# Editing a minibinder against Bacillus 3-oxoacyl-ACP synthase

The target is 3-oxoacyl-ACP synthase from Bacillus, possibly a single domain of it.

Target sequence: MPEQCAVIREIIKEKNKVTWPILTTEEKELIENMLLCSLLSEEEILITYYEDDYLLTSYMTVVDIDPLNSAVVCTDAFYNRLILKFIDIIDVK

Starting binder: NPAMRSLQAGEAFYHMMMRRIHEKKRRLERSGGDQEMIRRLEKAARKLEADHRQIQAMMRAVRAAQ

Every structure and outcome here reflects a computational prediction of the interface, and none is a laboratory measurement.

## The face of helix 1

Q: Round 1 makes the edit M17F in the binder's helix 1. How does it compare with the starting design?

A: It is predicted to bind better. M17 lies against target E32, L36 and I65, whereas F17 keeps E32 and I65 and trades L36 for L35. Binder R20 stops touching target E29. A rigid aromatic ring may fill this largely nonpolar patch better than flexible methionine. This design becomes the parent, the best so far and the base for further edits.

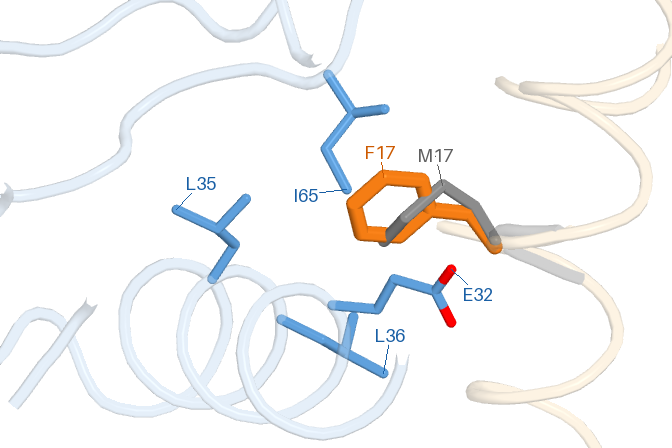
M17F beside target E32, L35, L36 and I65, with the old side chain in gray, the new in orange and target residues in blue. Dashes in these pictures mark polar contacts in a single prediction; the text follows the consensus of the predictions, so the two can differ.

Q: What does F17I do at the same position in round 2?

A: It is predicted to weaken binding. Isoleucine reaches target E32 and I65 but not L35. Binder F13 also loses target A71, though binder R20 regains target E29. A shorter, branched side chain seems to cover this patch less well, and F17 stays.

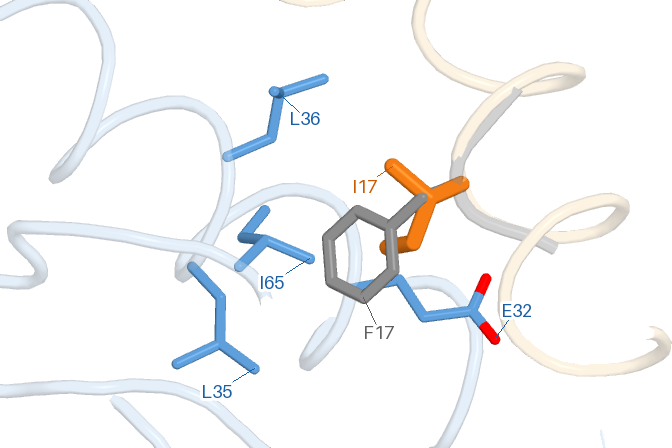
F17I with target E32, L35, L36 and I65.

Q: Round 3 tries I21F, one turn along helix 1. What follows?

A: The edit is computed to be unfavorable. Both side chains rest on target L36, so the ring adds no partner. Meanwhile, hydrogen bonds from binder G10 to target S70 and from binder K47 to target I65 disappear, as does binder K24's contact with target L40. The bulk may shift how the binder sits, and I21 is retained.

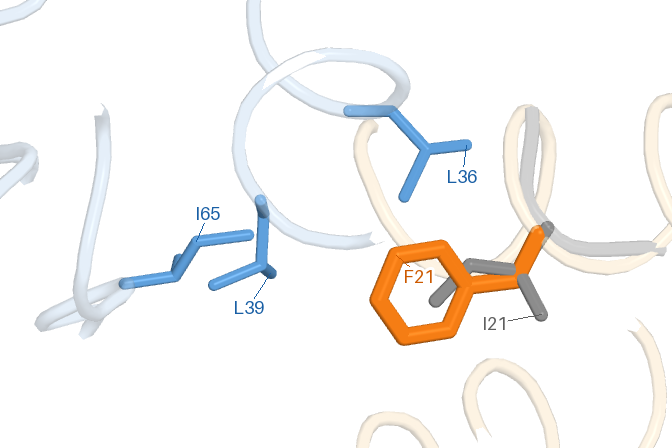
I21F near target L36, L39 and I65.

Q: How do F13Q and M16Y, both in helix 1, fare in round 4?

A: The design is predicted to bind far worse and is dropped. In the parent, F13 spreads across target I65, D66, P67, S70, A71 and F86, while M16 meets target E32 and F86. The edited binder cannot be placed reliably, so its contacts are unknown. Polar glutamine may suit this surface poorly, or tyrosine may crowd it.

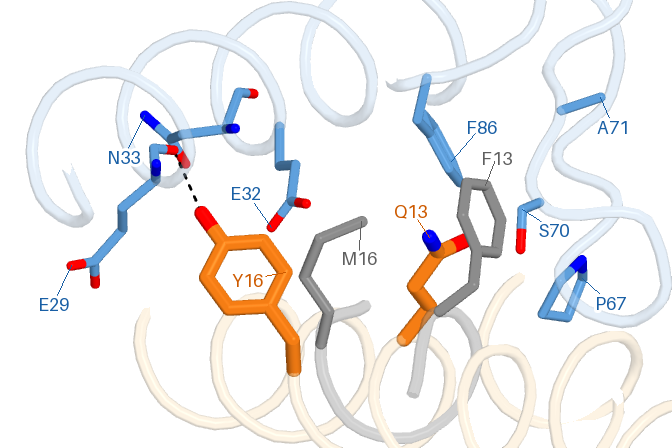
F13Q and M16Y among target residues including E32, P67, S70 and F86.

## Polar contacts along both helices

Q: Round 5 puts R40Y in helix 2. What is the result?

A: This is predicted to impair binding greatly. Binder R40 donates a hydrogen bond to the backbone of target L40, and with tyrosine no dependable bound arrangement emerges. Arginine's reach and positive charge may both matter, and the parent keeps it.

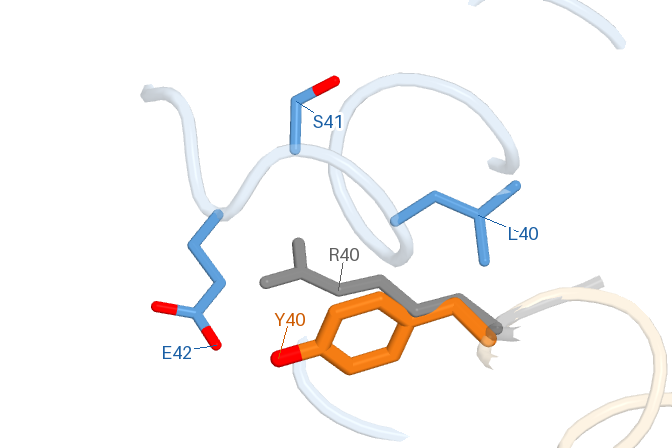
R40Y beside target L40, S41 and E42.

Q: What comes of pairing G10D in helix 1 with K47R in helix 2 in round 6?

A: The pair is predicted to weaken binding and is not kept. G10 hydrogen-bonds to target S70 through its backbone; D10 also bonds to S70 and touches target P67 and L68. R47 preserves lysine's salt bridge to target D64 but loses its hydrogen bond to the target I65 backbone. Binder M58 also leaves target L68. Either edit could be responsible.

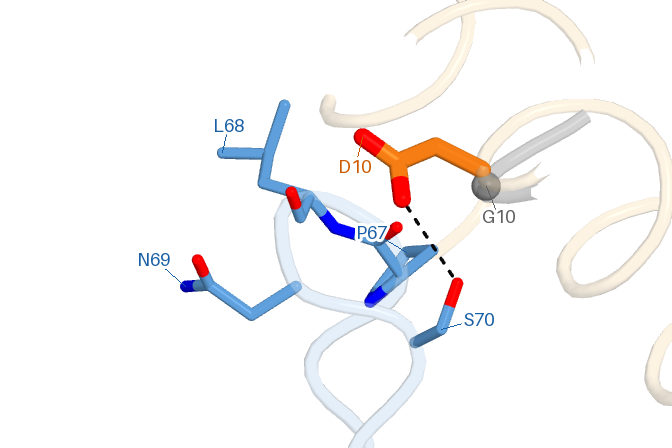
G10D at target P67, L68, N69 and S70.

Q: Round 7 combines F13V and R20K in helix 1. How does the design respond?

A: It is predicted to bind much more tightly and becomes the parent. V13 keeps target P67, S70 and F86, giving up I65, D66 and A71. K20 retains arginine's packing and salt bridge with target E32, adding a salt bridge to target E29 and a hydrogen bond to target N33.

Nearby, binder R19 pairs with target E29, binder F17 exchanges target L35 for F86, and binder G10 loses its bond to target S70. The smaller valine may let the helix settle toward the acidic residues, but this round cannot divide the credit.

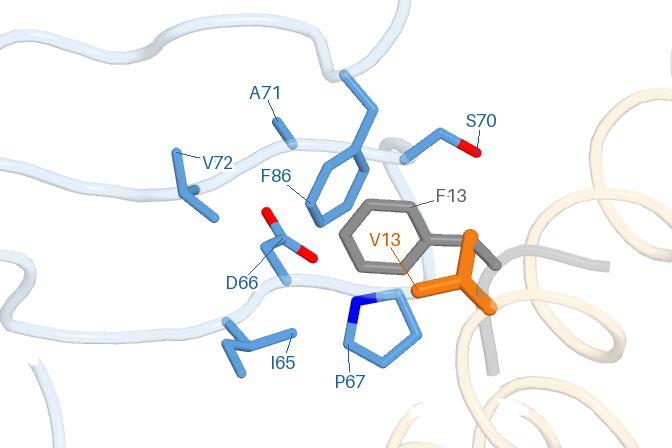
F13V among target residues including I65, P67, S70 and F86.

Q: In round 8, helix 2 receives R40N and D51R. What happens?

A: Together they are computed to be strongly unfavorable, and neither is kept. N40 still bonds to the target L40 backbone but loses arginine's packing there. R51 touches target P67 as aspartate does, adding salt bridges to target D64 and D66 and a bond to the I65 backbone. Binder K47 loses its own bond to that backbone and its packing against target D64, and binder F17 loses target E32. R51 may be competing with K47.

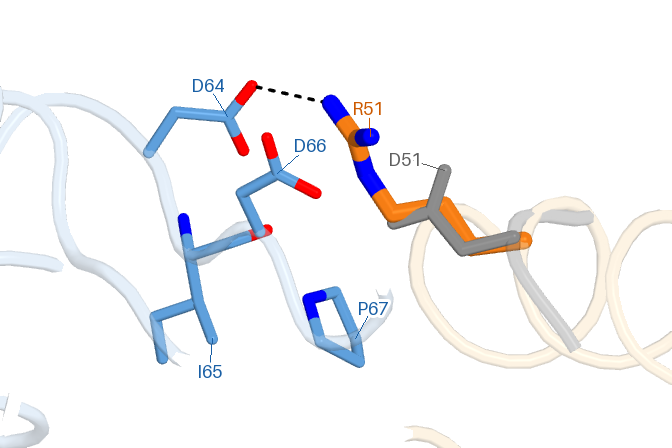
D51R facing target D64, I65, D66 and P67.

Q: What is the effect of R40Q alone in round 9?

A: The design is predicted to bind much more weakly. Glutamine only grazes target L40, without arginine's packing or backbone hydrogen bond, and binder K47 no longer lies against target D64. A shorter, neutral side chain appears unable to do the job of R40, which stays.

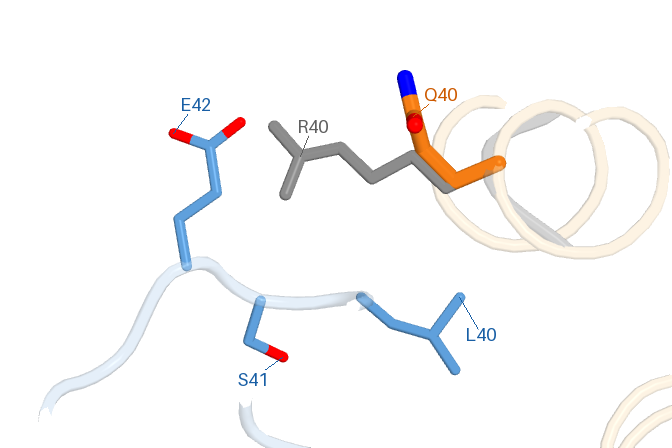
R40Q with target L40, S41 and E42.

## The surface from target P67 to L39

Q: Round 10 brings G10M in helix 1 and L48F in helix 2. How do they do?

A: They are predicted to impair binding severely and are discarded. In the parent, G10 skims target P67 and S70, and L48 nestles against target I65 and P67. The new design has no trustworthy placement on the target. Both edits add bulk near P67, so crowding is plausible but unconfirmed.

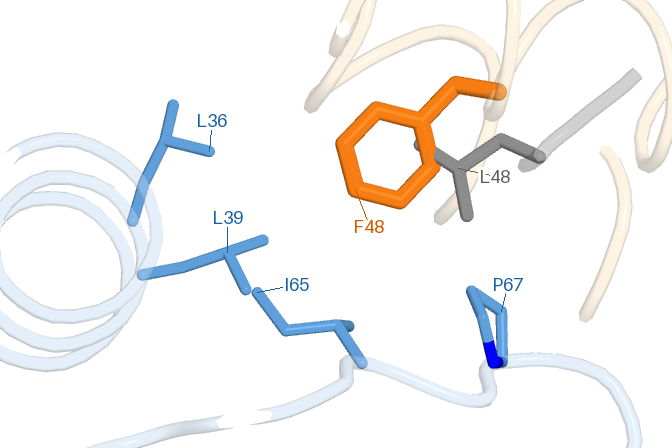
L48F near target L36, L39, I65 and P67.

Q: Does Y14K, in helix 1, change anything in round 11?

A: Yes, it is computed to be highly unfavorable. Y14 only brushes target P67, and lysine actually makes fuller contact. However, packing is lost between binder K47 and target D64, and between binder L48 and target I65. The direct contacts do not explain the result. Y14, which is retained, may help position helix 2.

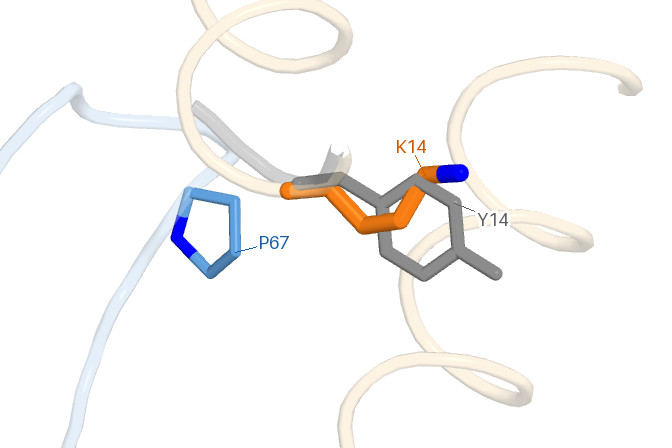
Y14K next to target P67.

Q: Round 12 makes L41A and A44L in helix 2. What is the outcome?

A: The pair is predicted to strengthen binding, and both edits enter the parent. A41 still touches target L40, as leucine does. Where A44 has only a glancing contact with target L40, L44 sits against target L39. Binder R40 gains packing with target E42, while binder F17 loses target E32. Moving the bulk one turn along may fit this surface better, though neither edit is tested alone.

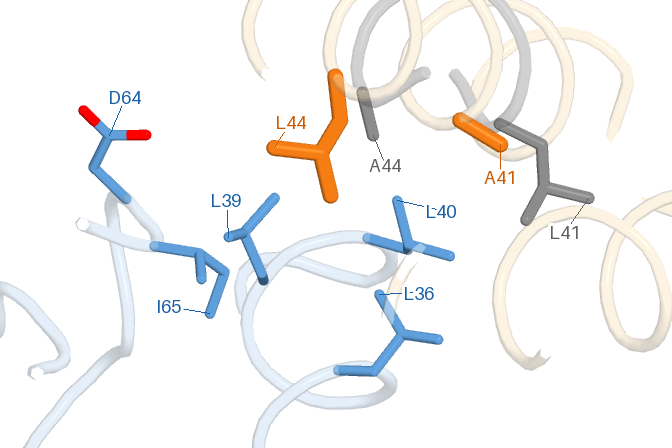
L41A and A44L with target L36, L39, L40, D64 and I65.

Q: How does round 13 go, with A9M in helix 1 and K47F in helix 2?

A: This design is predicted to bind far worse, so the parent stands. M9 meets target S70 more fully than alanine does. F47, however, finds no lasting partner, giving up lysine's packing and salt bridge with target D64 and its bond to the target I65 backbone. That loss is the likelier cause, although A9M may contribute.

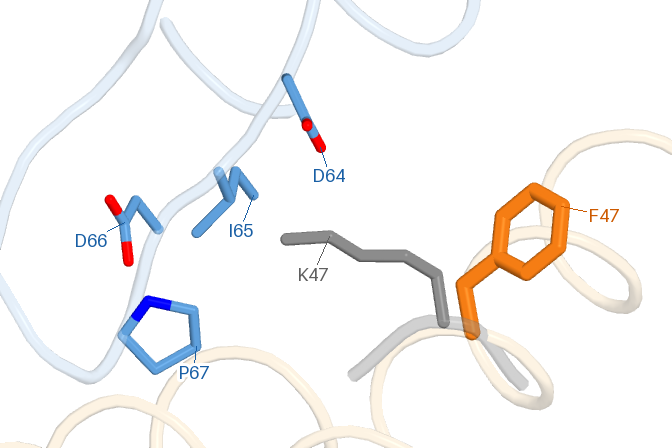
K47F opposite target D64, I65, D66 and P67.

## Around target L40 and E42

Q: Round 14 places M37W and R40V in helix 2. What do they do?

A: They are predicted to weaken binding sharply and are left behind. M37 touches target L40 and S41, while W37 keeps L40 and hydrogen-bonds to S41. V40 touches target L40 but loses arginine's backbone bond there, along with its packing and salt bridge at target E42. Binder L44 gains target L40, and binder K47 loses packing with target D64. The missing arginine probably outweighs the gains.

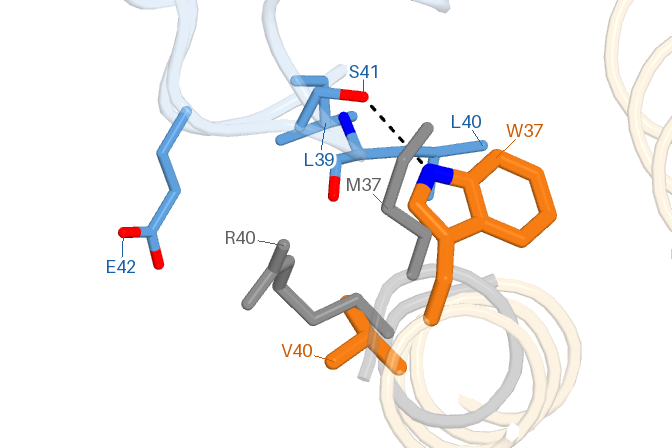
M37W and R40V around target L39, L40, S41 and E42.

Q: What about R40K on its own, in round 15?

A: The design is predicted to bind more weakly. Lysine keeps the contact with target L40 and the salt bridge to target E42, but lacks the backbone hydrogen bond and the packing against E42. Charge seems to be only part of what is needed, and arginine's broad guanidinium group can serve several partners at once. R40 remains.

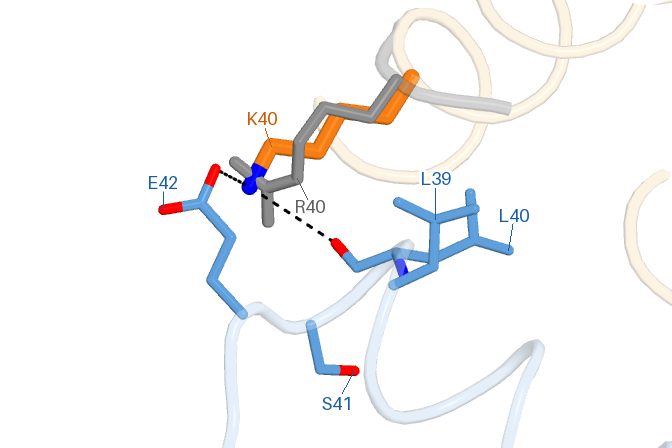
R40K beside target L39, L40, S41 and E42.

Q: Round 16 tries A41Y in helix 2. How does it compare with the parent?

A: It is computed to be very unfavorable. Tyrosine touches target L40 just as alanine does, and binder L44 now reaches that residue too. But binder R40 loses its packing and salt bridge with target E42, and binder K47 its packing with target D64. The large ring may push these partners apart, and A41 stays.

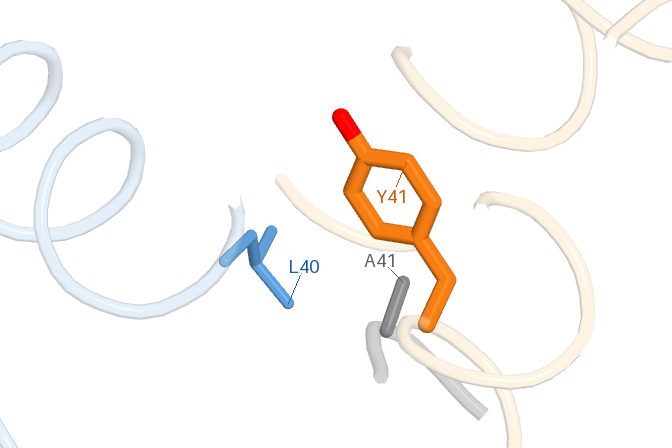
A41Y against target L40.

Q: Round 17 joins K24F in helix 1 to R40L in helix 2. With what result?

A: The combination is predicted to impair binding greatly and is set aside. K24 lies at the fringe of target C37 and L40, whereas F24 rests on target L40, as binder L44 now does. Leucine at binder position 40 scarcely reaches the target, losing the backbone bond and salt bridge. Binder K47 also loses packing with target D64. Extra nonpolar contact apparently cannot replace arginine, though K24F's share is unknown.

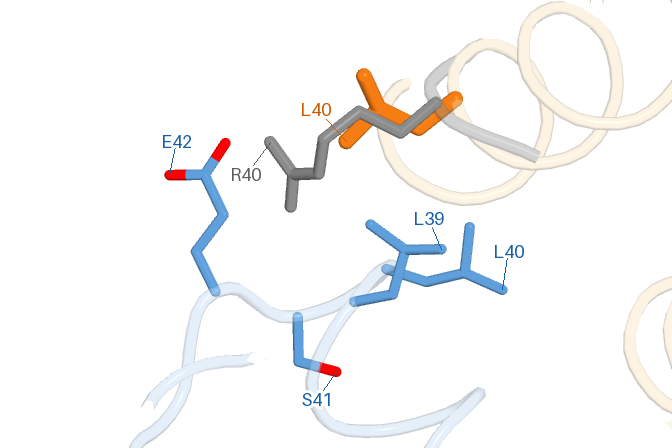
R40L near target L39, L40, S41 and E42.

## Along target D64 to S70

Q: What do L44M and K47R in helix 2 bring in round 18?

A: The design is predicted to bind much worse, leaving the parent unchanged. Methionine touches target L39 as leucine does. R47 keeps the salt bridge to target D64 but loses the packing there and the bond to the target I65 backbone. That bond also vanishes in round 6, suggesting that lysine fits better, although K47R is never tested alone.

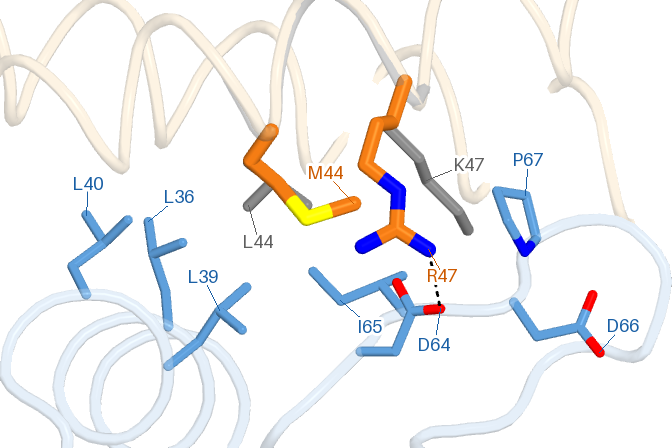
L44M and K47R with target residues including L39, D64 and I65.

Q: Round 19 pairs V13F in helix 1 with R40K in helix 2. How does it turn out?

A: The pair is predicted to weaken binding greatly and is not adopted. F13 adds target I65, D66 and A71 to valine's contacts. Binder M16 replaces binder F17 against target F86, and binder K47 loses packing with target D64. K40 keeps arginine's contacts except the packing with target E42. Since R40K alone costs less in round 15, valine appears preferable at position 13 despite touching less of the target.

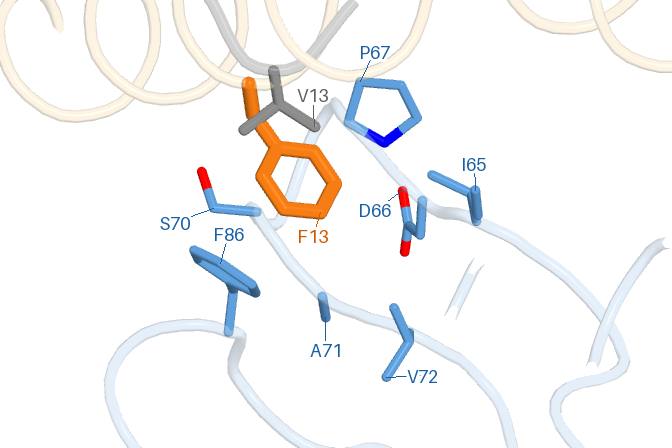
V13F among target residues including I65, P67, S70 and F86.

## The whole interface

The best design comes from round 12 and carries F13V, M17F, R20K, L41A and A44L. It is predicted to bind far better than the starting binder, and its interface is modelled with confidence.

Final binder: NPAMRSLQAGEAVYHMFMRKIHEKKRRLERSGGDQEMIRRAEKLARKLEADHRQIQAMMRAVRAAQ

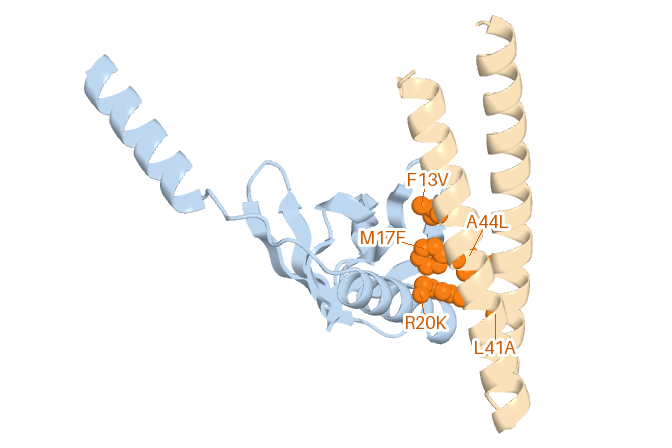
The final complex, with the target in pale blue, the binder in pale orange and side chains that differ from the start as orange spheres.

On binder helix 1, the predictions favor a compact valine at 13 against target P67, S70 and F86, a phenylalanine at 17 against target L36, I65 and F86, and isoleucine over phenylalanine at 21. Positive side chains at 19 and 20 complement target E29, and tyrosine is preferred to lysine at 14.

On helix 2, they favor arginine at 40, linking the target L40 backbone to E42, and probably lysine at 47, linking target D64 to the I65 backbone. Alanine at 41 goes with leucine at 44, which covers target L39. Binder M37 lies against target L40 and S41, while binder L48, D51, I55 and M58 cover the stretch around target P67 and L68.

The predictions argue against replacing binder R40, putting large rings at 13, 21 or 41 and, less certainly, adding bulk at 10 or 48. They also disfavor designs that gain new contacts at the expense of the polar bonds made by R40 and K47.